Scientist: The target is a bacterial DUF6922 domain-containing protein: MQSRIKKLPKSFKKYFWDVDFEEVDAEKNAFLVIKRVLDRGNTPDIKWLLERYGSQEIKKVVMTTRDLSRPTGNFWSIVLGLPPDKVLCLQKPYSPIHFGLSS

The starting minibinder is: QNKWKKLSKEKKKEIVKDLIEYFKNFEKSDEEDLRENPGSKDYKDPEKGAKDAKSMIEFLIKNKDSNPDLALSAVIKYWKALQ

This is the structural model for those sequences.
């Protein structure tokens, strides 16, 4: 039985400005990692996320957090086949988090 | 899988507008990654990601008002190709 990967790629450090990146654990902090990378990650980051967690764990986070921007919520609702009324970040009040690198 | 098709045309247009913003930031993030890590291996993923995102932006803008169903279908195809 192989251990699950617990360390994040070092390139993810820029996404975790508000915590001690060295303390972020991919297993224990999966919810934080998934939602942060969904909002802010690029193409290779998303591929890593899919390989590490799988679509079911990502789908659960998409549906159950308000801490995603509307563009992110809409993208993942469409591609994962989720009804919009089951995606919390698409319900008012919307997250104050700004999408991507611009505000 | 096709649950978005029952939405009104106006709702679909709003979603496409949000998807344009999503891909714009996706492209920008890939381009910044390439610029900040010029010596790193596997640049092809961010370079391809930026190129694909730019193509999606152009396609979504072209079809947002006239054919939002086609626009949303293209995003699903993009996702399937990414995997």
């Amino acid at each position: 039985m192989q251990s699950r990967i617990k360390k994040l790629p070092k390139s993810f450090k820029k996404y975790f400005w508000d915590v001690d990146f060295e303390e972020v654990d991919a297993e224990k902090n999966a919810f934080l990692v998934i939602k942060r990378v969904l909002d802010r990650g690029n193409t290779p980051d998303i591929k890593w996320l899919l390989e590490r967690y799988g679509s079911q764990e990502i789908k659960k986070v998409v549906m159950t957090t308000r801490d995603l921007s509307r563009p992110t919520g809409n993208f993942w609702s469409i591609v994962l086949g989720l009804p919009p009324d089951k995606v919390l970040c698409l319900q008012k009040p919307y997250s104050p988090i700004h999408f991507g690198l611009s505000s | 899988q096709n649950k978005w098709k029952k939405l009104s045309k106006e709702k679909k247009k709003e979603i496409v507008k949000d998807l344009i913003e999503y891909f714009k930031n996706f492209e920008k993030s890939d381009e910044e990654d390439l610029r900040e890590n010029p010596g790193s291996k596997d640049y092809k993923d961010p370079e391809k990601g930026a190129k694909d995102a730019k193509s999606m932006i152009e396609f979504l803008i072209k079809n947002k008002d006239s054919n939002p169903d086609l626009a949303l279908s293209a995003v699903i195809k993009y996702w399937k190709a990414l995997q």

Every structure and effect described here is a computer prediction, not a measurement.

Would K3W with W79A help or hurt the interaction with the target?

Colleague: Neither, really, in the prediction. In a binder loop, K3 touches only target P83, while tryptophan spreads over S77, I78 and G81 through P84. In helix 3, alanine gives up W79's contacts with target I46, L50, F75 and W76, keeping only V79. A gain may be cancelling a loss. The start stays.

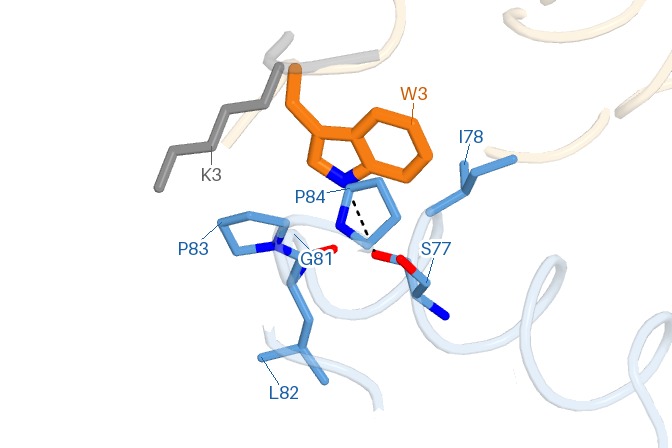
K3W beside target S77, I78 and G81 through P84, with the old side chain gray, the new one orange and target residues blue. The close-ups each come from a single predicted structure, whose polar contacts are dashed; only those that persist from model to model count as bonds in the text.

Scientist: Rate K3L with I15H: helps, hurts, or neutral?

Colleague: Hurts, as modelled. Leucine, like lysine, reaches only target P83. In helix 1, histidine adds a hydrogen bond to target N74 but loses I15's contact with I78. Uncovering that nonpolar residue may be the cost, though neither edit is tested alone.

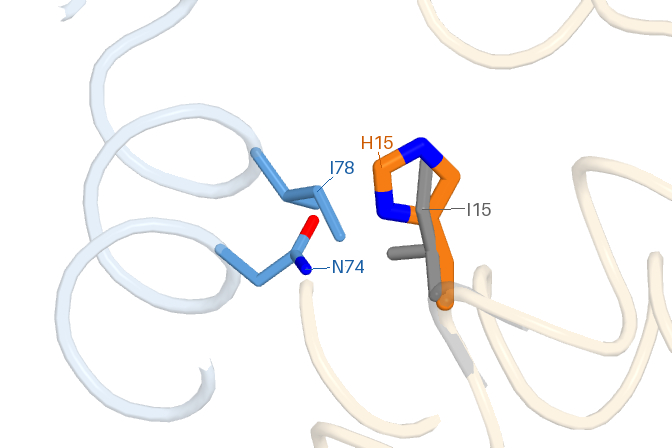
I15H with target N74 and I78.

Scientist: Tell me plainly whether E21S helps or harms binding.

Colleague: Neither is predicted. Both side chains rest against target P71 from helix 1, so glutamate's length and charge seem dispensable.

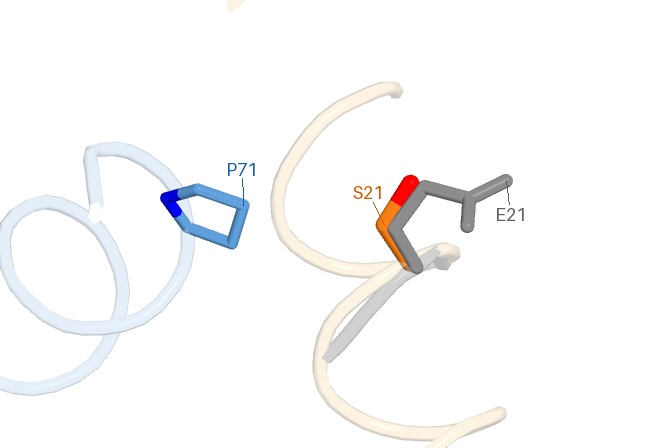
E21S with target P71.

Scientist: Is the design with F23D and L82V an upgrade or a downgrade?

Colleague: A large predicted downgrade. Beforehand, F23 in helix 1 lies against target F75, and binder L82 in helix 3 grazes target T43, I46 and K47. The variant cannot be placed reliably, so its contacts are unknown. Putting a charge into an aromatic cluster is a plausible cause, but valine could contribute.

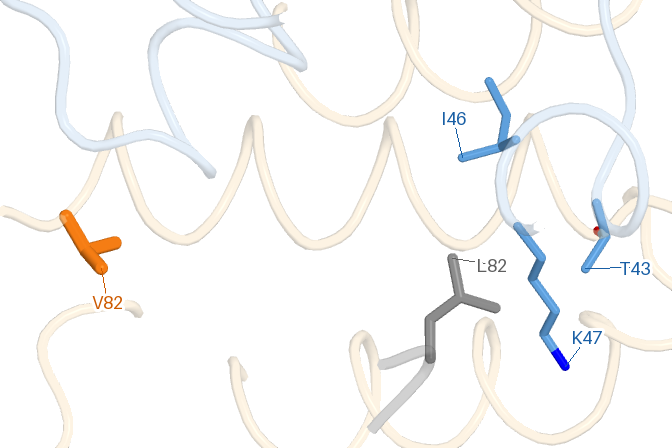
L82V with target T43, I46 and K47, the variant laid onto the earlier design's pose.

Scientist: Would K3Y with D45E help or hurt?

Colleague: Help, by the prediction. Tyrosine extends the loop's contact from target P83 to G81 and L82. In helix 2, D45's salt bridge to target K47 becomes a glancing touch. The broader loop packing may explain the gain, though the edits aren't separated. Both carry forward in the best design so far.

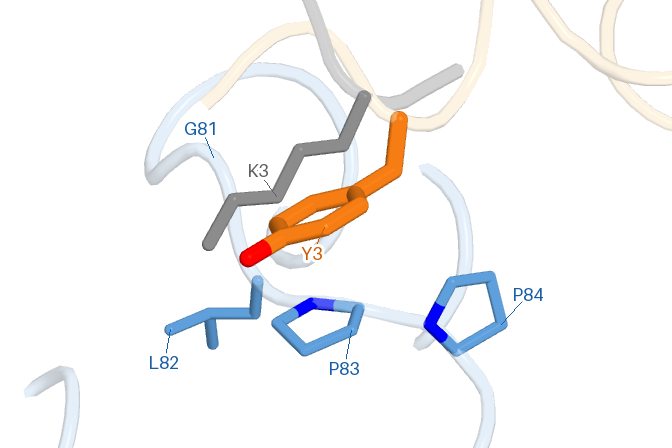
K3Y with target G81, L82, P83 and P84.

Scientist: How does Y22W rate against that design?

Colleague: Neutral in the model, so tyrosine stays. Either ring in helix 1 covers target P71, T72 and F75. Tryptophan loses the hydrogen bonds to target W76 and the L38 backbone, which may matter little or be offset by new packing elsewhere.

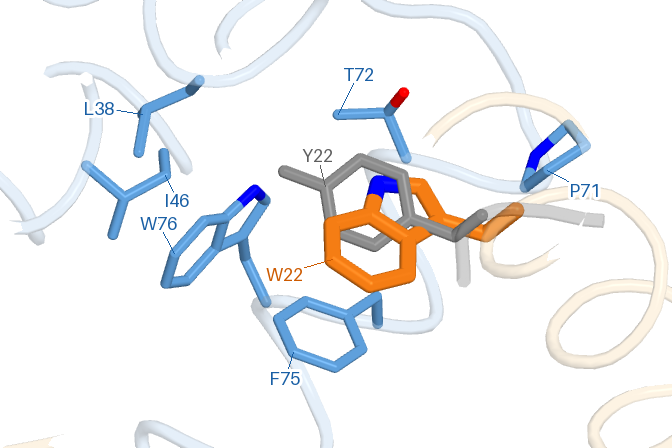
Y22W with target L38, P71, T72, F75 and W76.

Scientist: Does E36Q help or harm binding?

Colleague: Neither, as computed. This helix 1 position makes no lasting contact with the target, with or without its charge.

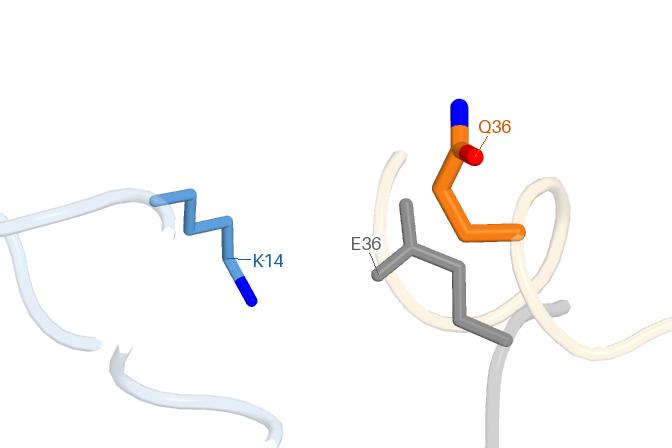
E36Q with target K14.

Scientist: Is binder L82P an upgrade or a downgrade?

Colleague: A predicted downgrade. In the best design so far, this leucine leans on target K47, and proline loses that contact. Proline also lacks the backbone hydrogen that helices use, so it may unsettle the end of helix 3.

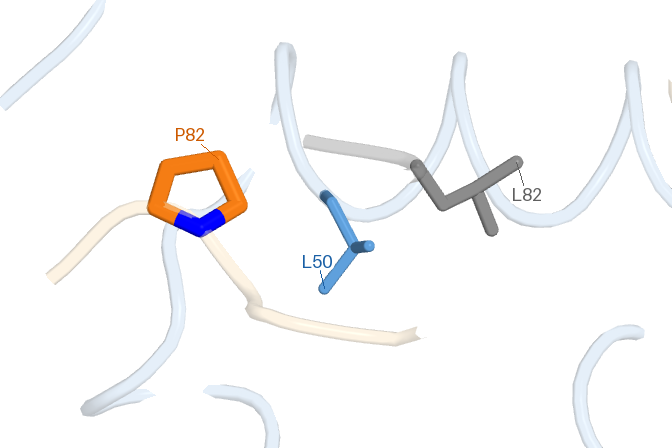
L82P with target L50, the old binder laid onto the new pose.

Scientist: Would D18P help or hurt the interaction?

Colleague: Hurt, the model says. From helix 1, D18 forms a salt bridge with target R70, hydrogen-bonds to N74 and touches P71. Proline merely rests against N74. Losing those polar partners probably matters, and proline may also strain the helix.

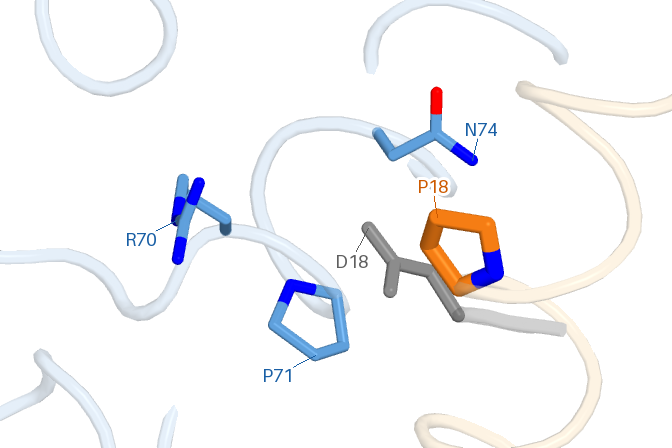
D18P with target R70, P71 and N74.

Scientist: Rate N25Q: helps, hurts, or neutral?

Colleague: Neutral, as predicted. N25 in helix 1 only brushes target D39, R40, G41 and F99, and the longer amide brushes just D39 and R40. Binder S29 gains a hydrogen bond to the target R40 backbone, without evident benefit.

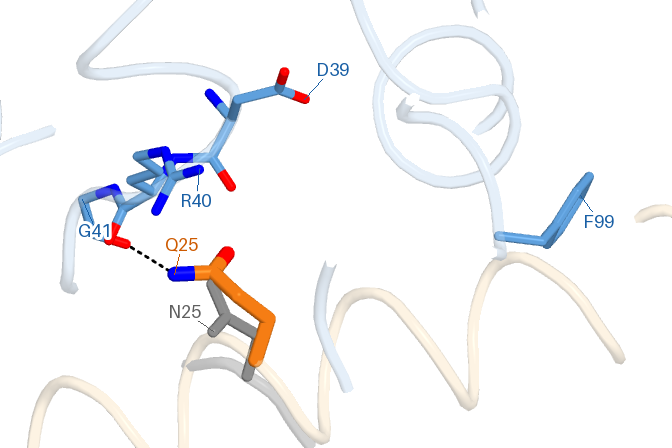
N25Q with target D39, R40, G41 and F99.

Scientist: Tell me plainly whether P46T helps or harms binding.

Colleague: It is predicted to help. The residue's own contacts don't explain why: proline in helix 2 sits against target P44, whereas threonine only skims N42 and P44. Elsewhere, binder F26, D42 and E45 gain contacts with target T43, P44 and K47, respectively, so removing proline may let the region settle. P46T joins the best design so far.

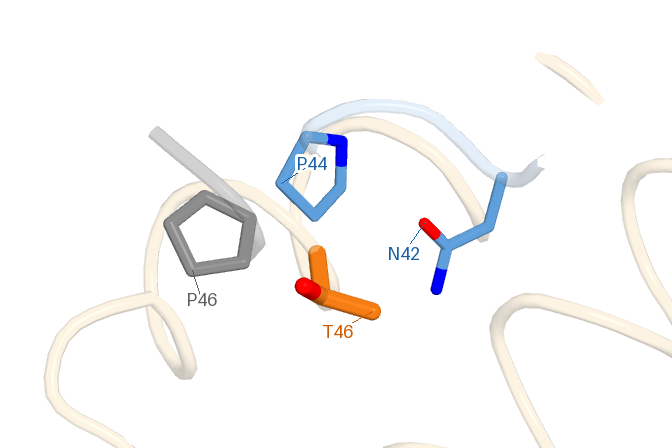
P46T with target N42 and P44.

Scientist: Is L19A with D33P an upgrade or a downgrade?

Colleague: Neither; the model sees a sideways move. Helix 1 loses L19's contact with target F75 and D33's hydrogen bond to target N42. Binder Y22 regains its hydrogen bonds to target L38 and W76, perhaps compensating. Neither edit is kept.

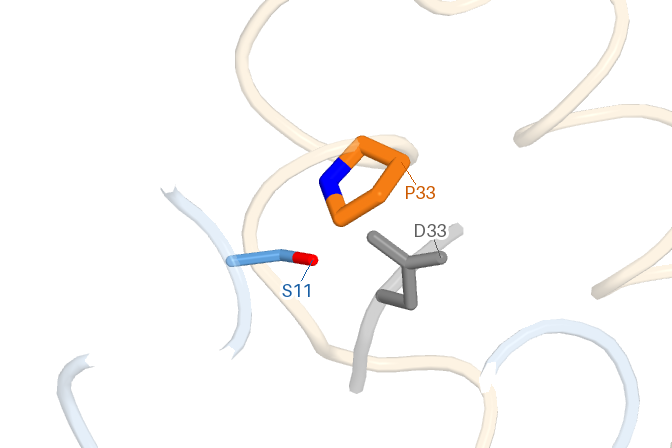
D33P with target S11, the old binder laid onto the new pose.

Scientist: Would F26M help or hurt?

Colleague: Help, according to the prediction. Both residues meet target N42 and T43 from helix 1, so the contacts give no clear reason. Flexible methionine may fit this polar spot better than a rigid ring. Binder T46 now rests on target P44, and binder W79 trades target I46 for L80. F26M enters the best design so far.

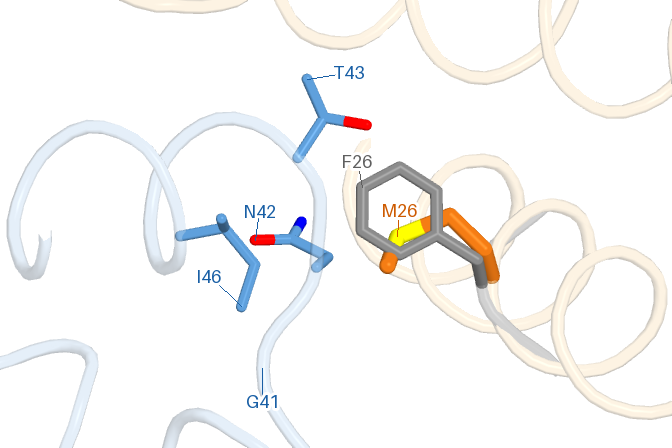
F26M with target G41, N42, T43 and I46.

Scientist: How would you rate Y3I?

Colleague: Neutral, as modelled. Isoleucine keeps target G81, L82 and P83 but drops tyrosine's contacts with S77, I78 and P84, including the S77 hydrogen bond. Covering G81 through P83 may therefore be enough. Tyrosine stays.

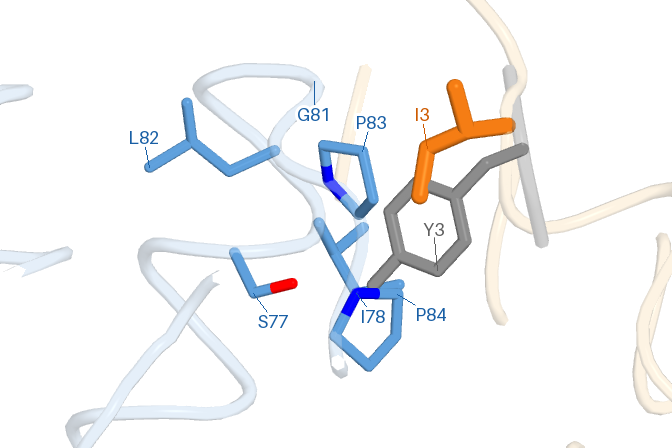
Y3I with target S77, I78 and G81 through P84.

Scientist: Does K28T help or harm binding?

Colleague: Neither is expected. This helix 1 position has no consistent target partner as lysine or as threonine.

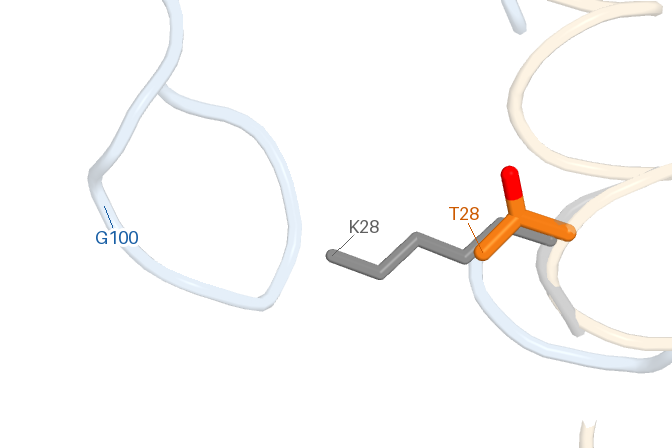
K28T with target G100.

Scientist: Is D33T with D42Y an upgrade or a downgrade?

Colleague: A sideways move in the prediction, so neither is kept. Threonine preserves the hydrogen bond to target N42, and tyrosine in the binder loop touches target P44 as aspartate does. Neither role seems to need a charge.

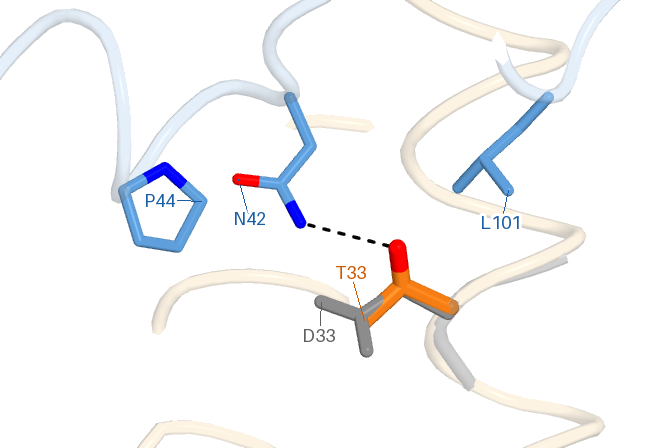
D33T with target N42, P44 and L101.

Scientist: Which design is best overall?

Colleague: The one carrying K3Y, F26M, D45E and P46T. It ranks far above the start, with a confidently predicted interface: QNYWKKLSKEKKKEIVKDLIEYFKNMEKSDEEDLRENPGSKDYKETEKGAKDAKSMIEFLIKNKDSNPDLALSAVIKYWKALQ

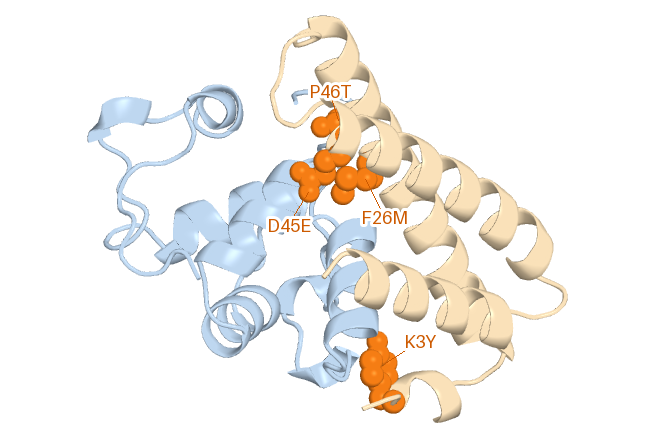
The final complex, with the target pale blue, the binder pale orange and side chains that differ from the start as orange spheres.

Scientist: What does this target want from a binder?

Colleague: The predictions favor nonpolar cover for the target helix bearing F75 and I78. Binder L19, Y22, F23, V75 and Y78 surround target F75, while binder W4, I15, L72 and I76 meet target I78. Binder W79 reaches target L50, W76, V79 and L80. Beside this patch, aspartate at binder position 18 pairs with target R70 and N74.

Around it, they favor tyrosine or isoleucine at binder position 3 against target G81 through P83, methionine over phenylalanine at binder 26, and threonine over proline at binder 46. Binder positions 21, 25, 28, 33, 36 and 42 tolerate the edits tried.

They disfavor proline at binder 18 and 82, although it is tolerated at 33. Polar or charged replacements for binder I15 and F23 also look best avoided, though that evidence comes only from paired edits.